# Mutating a minibinder against a PaaI family thioesterase

The target was a PaaI family thioesterase from Sphingomonadaceae: MIVRLDPDGRARTRMFPERRHTNLADNLHGGTILSLIDVSLFSCSRMFGLIEAGTSVTLDLSVQFLGAGKADQPLDAVAELLKETRRLLFLRGLVEQDGEAIAAYSGTIRKPTAR

The starting design was a 77-residue minibinder: GREYLVRVERDGDDYDVYVYEEGADRPLPPSEIERVRVEPNGRFVDVVVRLRNGDVIDAFAVIHPLFDDVSVRREVQ

Folding the sequences together gives this model.
Amino acid sequence: MIVRLDPDGRARTRMFPERRHTNLADNLHGGTILSLIDVSLFSCSRMFGLIEAGTSVTLDLSVQFLGAGKADQPLDAVAELLKETRRLLFLRGLVEQDGEAIAAYSGTIRKPTAR
Amino acid sequence: GREYLVRVERDGDDYDVYVYEEGADRPLPPSEIERVRVEPNGRFVDVVVRLRNGDVIDAFAVIHPLFDDVSVRREVQ
């Protein structure tokens, strides 16, 4: 997978789905989409310079599945920071493929305690 | 600034690290890399690459069972 900052300041986590990520109807498993979302919360936070320690945890995640994903093209999770507090990161994002929204999500990460 | 792609690839108990210049099809040769530091860090693997040209690239991987490699795109001044 590839992690980058977009010019607009959003963080992009791109994976390349394979047949092992699909169900019997050749659509991506919901578990694959959830796995990309999980990774994107932490890759995004790291790309923004908001966390460095790997002991941060997800406190809350909400996902809306909007469409079917396919294995024949790249799948992107594109995330942005909504708010940062001393202890929390509030994030949202979209999972996109070929200009289509596949899922929408929001999540809360608890930052590690200093020291 | 210069832009790099740092690929961190899991190889058993170790990690292989490759550095690509912007648009390059092949990684930098080992002769252009001064030092690579790889350290486990919870759900991250921290990677710092020092190039012989003086650039220092801060990269990482996120540990997940479904993903064997992570490439991080970084701009260095």

All structures and binding outcomes here were computed, and none came from an assay.

The binder laid F44, F60, V62 and F67 along the target's helical face, from S35 to M47. Binder R43 and D46 formed salt bridges with target D38 and R46, respectively, while the binder's sixth strand paired with the target's first through backbone hydrogen bonds. Each mutant was compared with the parent sequence, the best design up to that point.

## 1. N41Q and F60L

N41, on strand 3, touched target A53 and hydrogen-bonded to the flanking backbone; F60, on strand 5, contacted target S43, R46 and M47. The model suggested that these mutations left affinity far lower. No reliable pose emerged, perhaps because leucine covered too little of the helix.

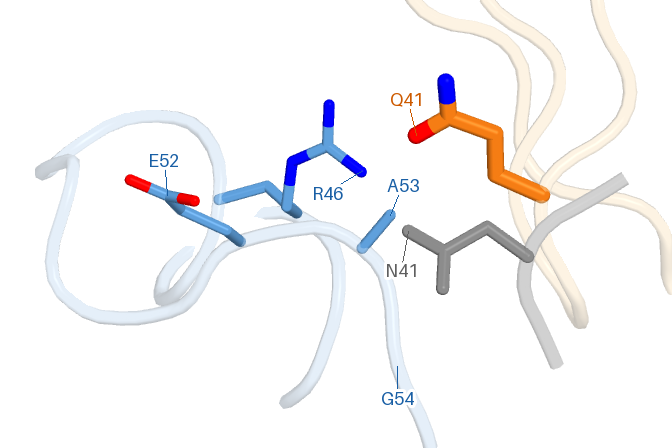
N41Q near target E52, A53 and G54, with the old side chain gray, the new orange and target residues blue. The close-ups each come from a single predicted structure, whose polar contacts are dashed; the text goes by what most predictions agree on, which may be fewer bonds.

## 2. V70T and R73E

On strand 6, V70 touched target M1, while R73 paired with target V3 and lay against target R4. Bearing both substitutions, the binder was predicted to bind more strongly and became the parent sequence.

Both positions kept their partners. Elsewhere, V62 reached target M1, while some contacts with target E52, A53 and G54 disappeared. Removing repulsion between two arginines was the likeliest benefit, although V70T may have contributed.

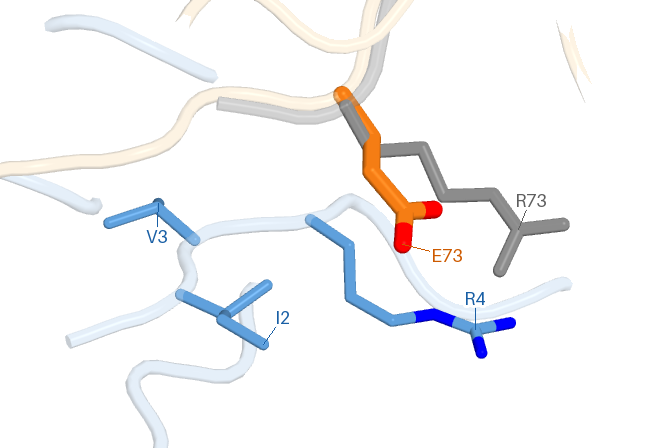
R73E beside target I2, V3 and R4.

## 3. L66A and T70Q

Loop residue L66 rested on target S35, and T70 on target M1. When we introduced these mutations, we saw tighter predicted binding, and both were carried forward.

A66 only grazed target S35, and Q70 stayed on target M1, though V62 and D69 each lost a contact there. H64 gained a hydrogen bond to target D38 and V62 met target F42, suggesting a better fit against the helix.

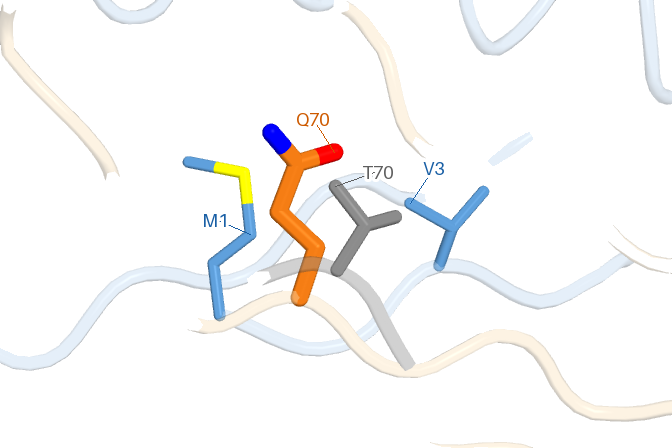
T70Q near target M1 and V3.

## 4. N41A and D68P

N41 touched target A53, while loop residue D68 had no lasting target contact. The model suggested that the pair left affinity about where it was, so the parent sequence stayed. A41 brushed target A53 and G54, and P68 remained unengaged; neither side chain seemed important to the interface.

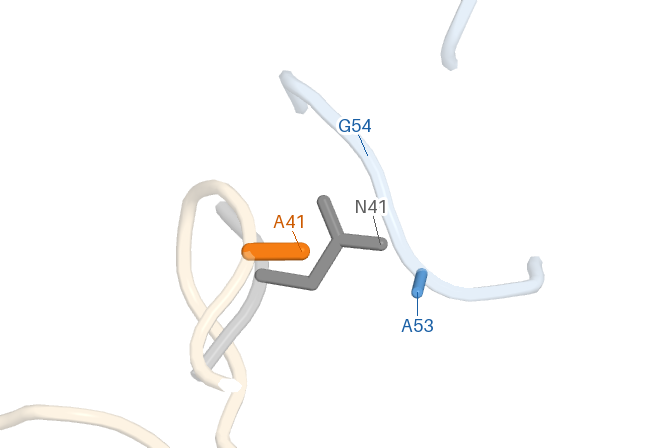
N41A beside target A53 and G54.

## 5. F67W and E73N

Loop residue F67 nestled among target M1, M15, S35, L36 and V39; E73 contacted target V3 and R4. With these substitutions, the binder was expected to bind less strongly.

W67 lost target S35 and L36, and N41 lost target A53, while N73 kept its contacts. Tryptophan may have fitted poorly, or losing the negative charge near target R4 may have hurt.

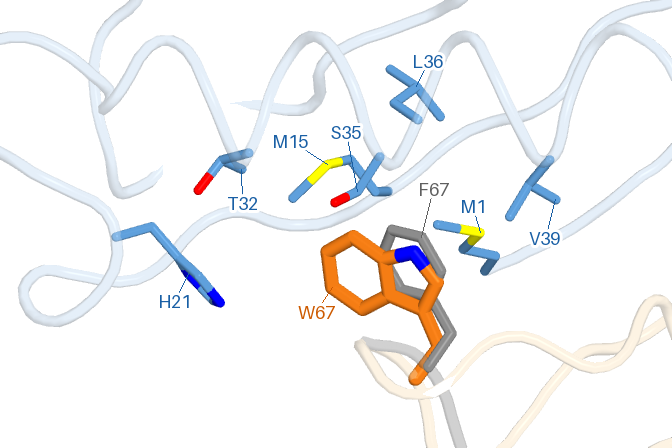
F67W among target M1, M15, S35, L36 and V39.

## 6. N41T, R43E and E73R

N41 touched target A53, loop residue R43 bridged to target D38 beside F42, and E73 lay against target R4. Introducing all three mutations gave looser computed binding.

E43 reached target T55 and S56 but lost the salt bridge; T41 and R73 kept their contacts. Placing like charges near target D38 and R4 was a plausible cause.

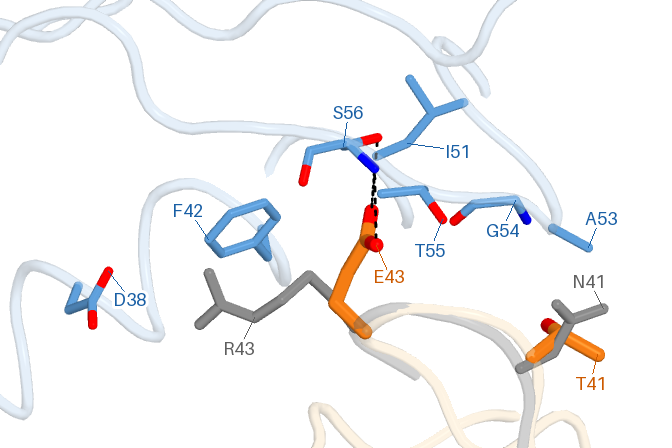
R43E and N41T near target D38, F42, A53 and S56.

## 7. F60E and F67Y

F60 covered target S43, R46 and M47, and F67 filled the patch around target L36. The model put affinity far lower after these mutations. It found no dependable pose, possibly because burying a carboxylate or hydroxyl carries a cost in shed water.

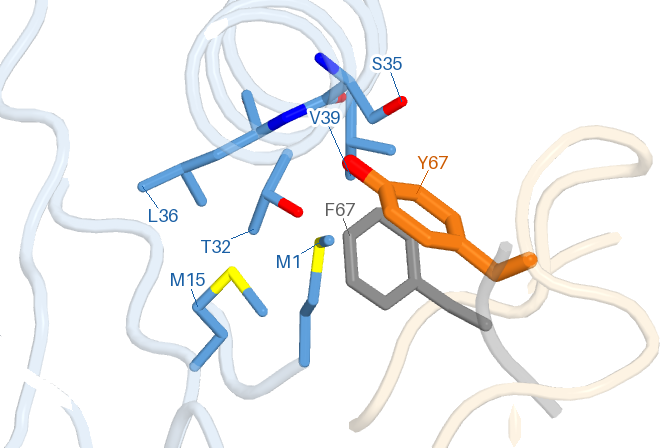
F67Y among target M1, M15, L36 and V39.

## 8. F60E and D69F

F60 lay on the target helix, and D69, on strand 6, shared a backbone hydrogen bond with target M1. Bearing these substitutions, the binder was predicted to bind far less strongly. Its placement was uncertain. The recurrence of F60E cast suspicion on that charge, although it was never tested alone.

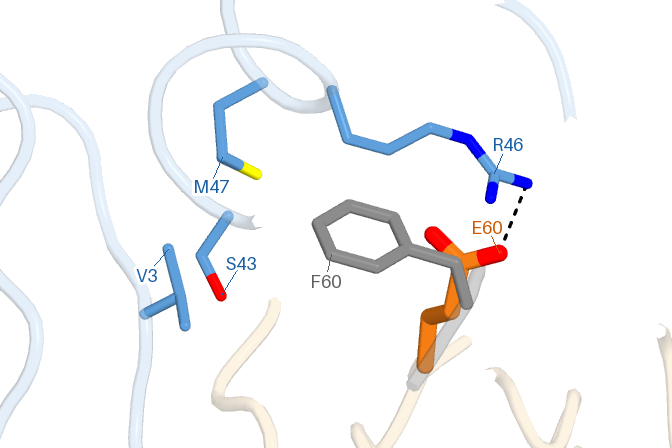
F60E near target S43, R46 and M47.

## 9. F44I and F67R

F44, on strand 4, contacted target F42, R46 and I51, while F67 sat by target M15 and L36. With these mutations, we saw much looser modelled binding. No convincing complex formed, perhaps because two rings were lost and a charge entered a greasy patch.

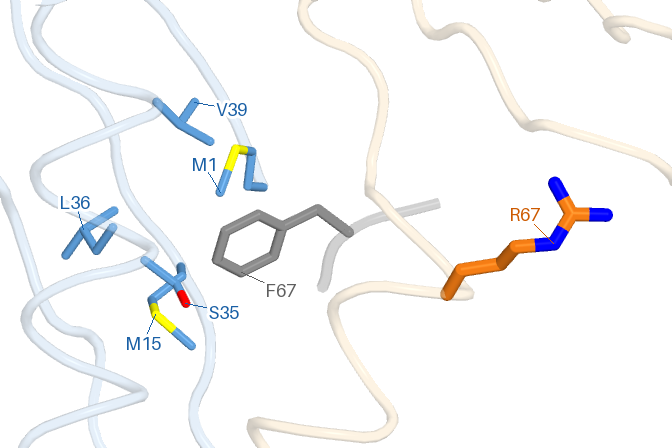
F67R overlaid on the parent pose, near target M1, M15 and L36.

## 10. R43Y, S71D and V72K

R43 bridged to target D38; on strand 6, S71 paired with target M1 and V3, and V72 touched target V3 and M47. The model suggested that the mutations left affinity far lower. The pose was unresolved, but losing the salt bridge or adding charges along the paired strand could have been responsible.

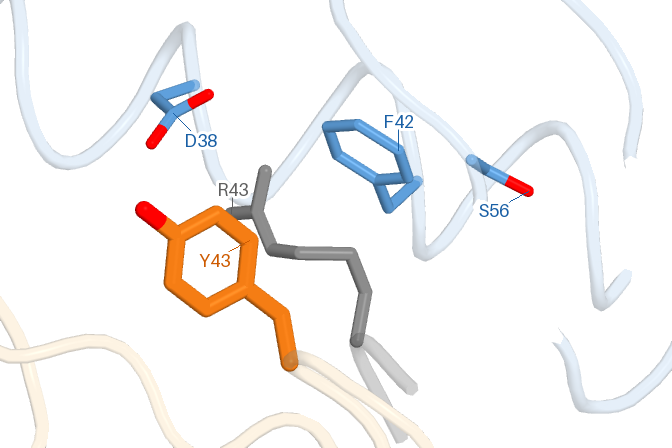
R43Y overlaid on the parent pose, near target D38, F42 and S56.

## 11. F60L and S71V

F60 rested against target S43, R46 and M47, and S71 against the target's first strand. Carrying both substitutions, the binder was expected to bind much more weakly. As with the earlier F60L mutant, no trustworthy pose appeared, hinting that hydrophobicity alone could not replace the ring.

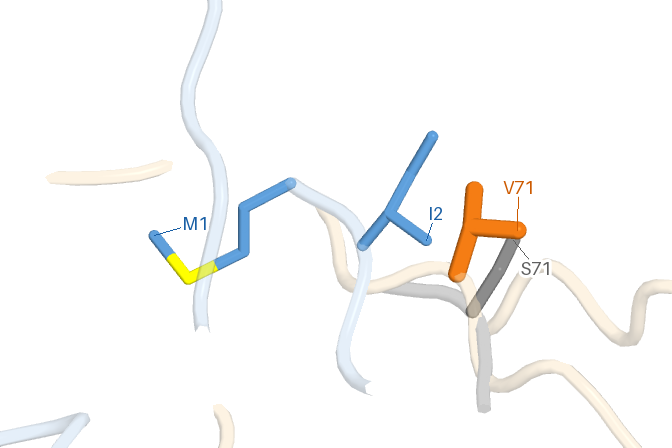
S71V beside target M1 and I2.

## 12. L5F and V62I

L5, on strand 1, grazed target I2; V62, on strand 5, contacted target V39, F42 and S43. Introducing these larger residues loosened predicted binding.

F5 settled against target I2, and I62 kept the same neighbors. N41 and R43 regained hydrogen bonds to the target backbone, but the salt bridge to target D38 broke. The added bulk may have shifted the binder unfavorably.

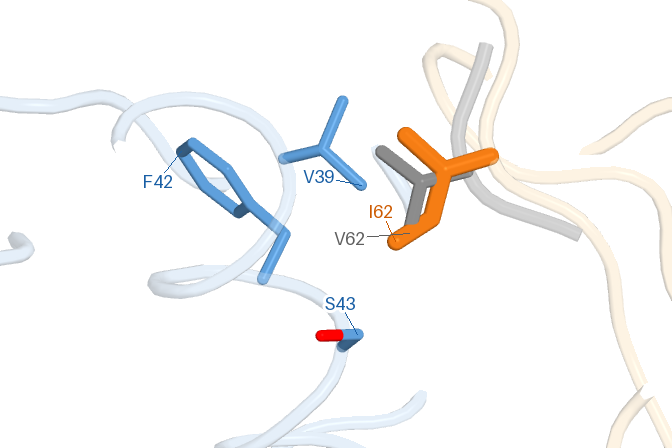
V62I near target V39, F42 and S43.

## 13. E9V, N41A and D46F

E9, on strand 1, had no lasting target contact, N41 touched target A53, and D46, on strand 4, bridged to target R46. The model suggested that these mutations raised affinity, and this mutant became the parent sequence.

F46 lay against target R46, E52 and A53, while binder D58 took over the salt bridge and binder R74 came near that same arginine. V9 remained unengaged, and A41 skimmed target G54 and T55. Adding aromatic packing while retaining a salt bridge probably helped, though D46F was not isolated.

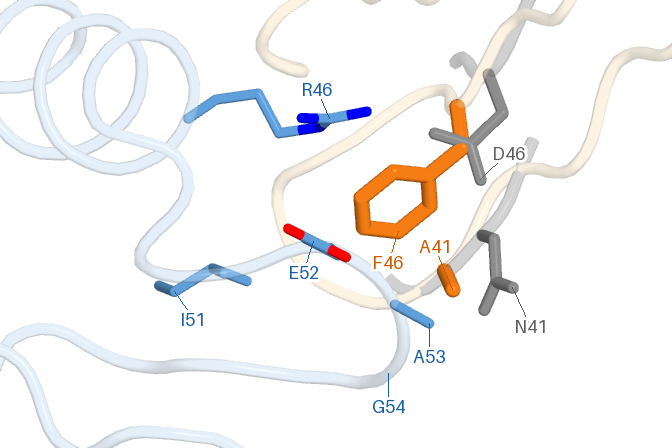
D46F and N41A near target R46, E52, A53 and G54.

## 14. L5R and E73Q

L5 lightly touched target I2, and E73 contacted target V3 and R4. Bearing these substitutions, the binder was predicted to bind far less strongly. It could not be placed reliably. Both changes made the binder more positive, which may have been unfavorable near target R4.

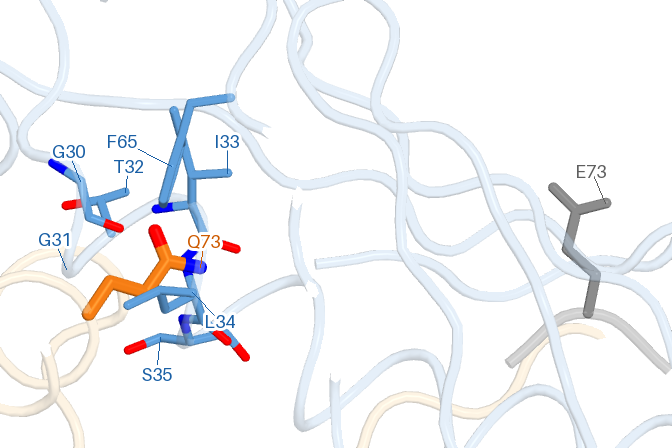
E73Q overlaid on the parent pose, with target G30 through S35 and F65.

## 15. R43L and F44V

R43 bridged to target D38, and F44 leaned on target F42, R46 and I51. When we introduced both mutations, computed binding became much looser.

L43 still touched target F42 but could form no salt bridge, and V44 scarcely reached target F42 and I51. Either loss could have explained the drop.

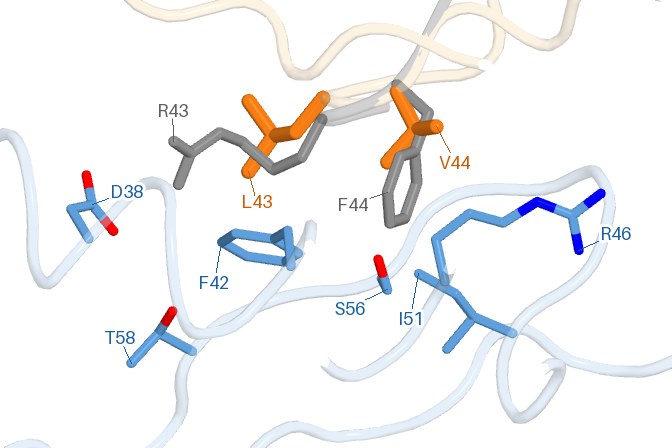
F44V and R43L near target D38, F42, R46 and I51.

## 16. D69S and R74S

On strand 6, D69 paired with target M1, and R74 sat near the like-charged target R46. The model suggested that two serines left affinity far lower. No clear pose emerged, and the old contacts did not explain why.

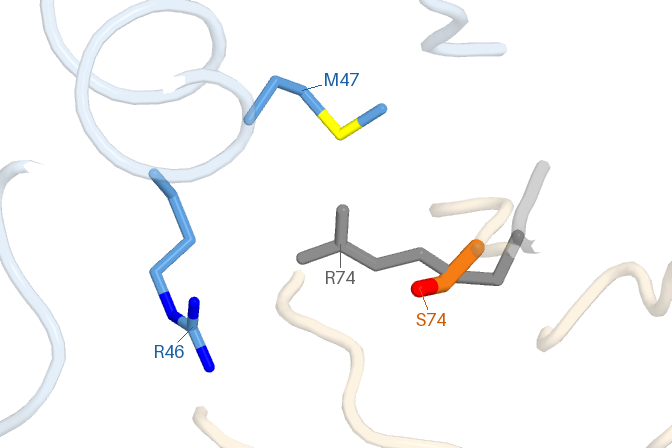
R74S overlaid on the parent pose, near target R46 and M47.

## 17. F60Y and V62E

Together, F60 and V62 covered the target helix from V39 to M47. With these substitutions, the binder was expected to bind much less strongly. Its position was uncertain, plausibly because polar groups suited this closely packed surface poorly.

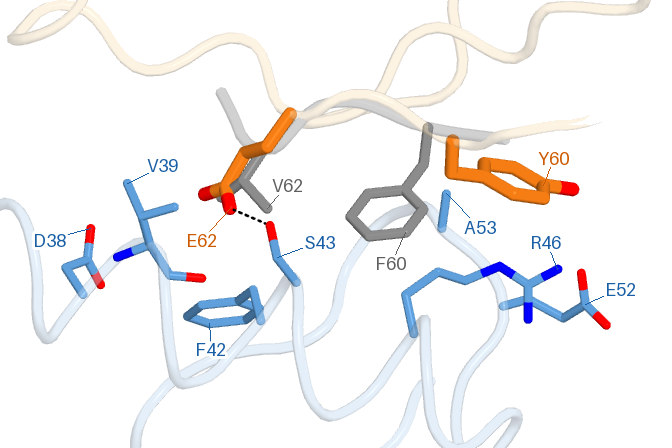
F60Y and V62E near target V39, F42, S43 and R46.

## 18. F46E and R74F

F46 contacted target R46, E52 and A53, and binder R74 lay near target R46. Introducing the pair gave far looser predicted binding.

E46 formed a salt bridge with target R46, F74 brushed target M47, and S71 touched target I2. These gains apparently could not replace the ring at binder position 46, although R74F may also have hurt.

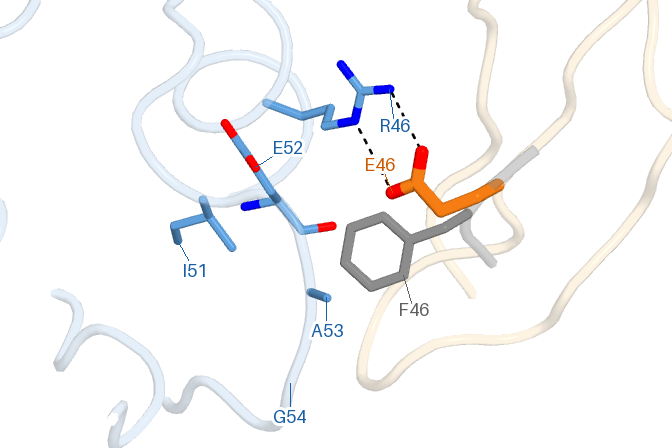
F46E near target R46, E52 and A53.

## What the target wants from a binder

Mutant 13 was best overall, with far stronger predicted binding than the start. It carried E9V, N41A, D46F, L66A, V70Q and R73E: GREYLVRVVRDGDDYDVYVYEEGADRPLPPSEIERVRVEPAGRFVFVVVRLRNGDVIDAFAVIHPAFDDQSVEREVQ

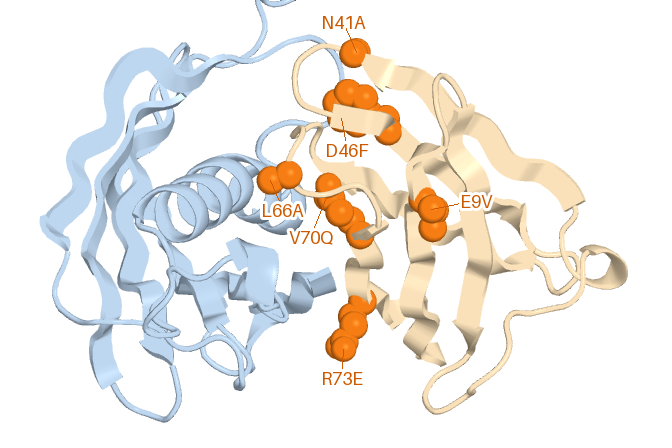
The final complex, with the target pale blue, the binder pale orange and side chains changed from the start as orange spheres.

Mutations always came in groups, so preferences at single positions remain inferences. The predictions favored phenylalanines at binder positions 44, 46, 60 and 67, with a compact valine at 62, covering the target's helical face and its surroundings. Around them, R43 and H64 engaged target D38, and D58 met target R46. Binder residues 69 to 73 supplied backbone pairing, preferably with a nonpolar residue at 72 and an acidic one at 73, beside target R4.

The predictions disfavored shrinking the aromatic residues, enlarging V62 or F67, putting charges or hydroxyls into the hydrophobic contacts, losing the salt bridge to target D38, and adding positive charge near target R4.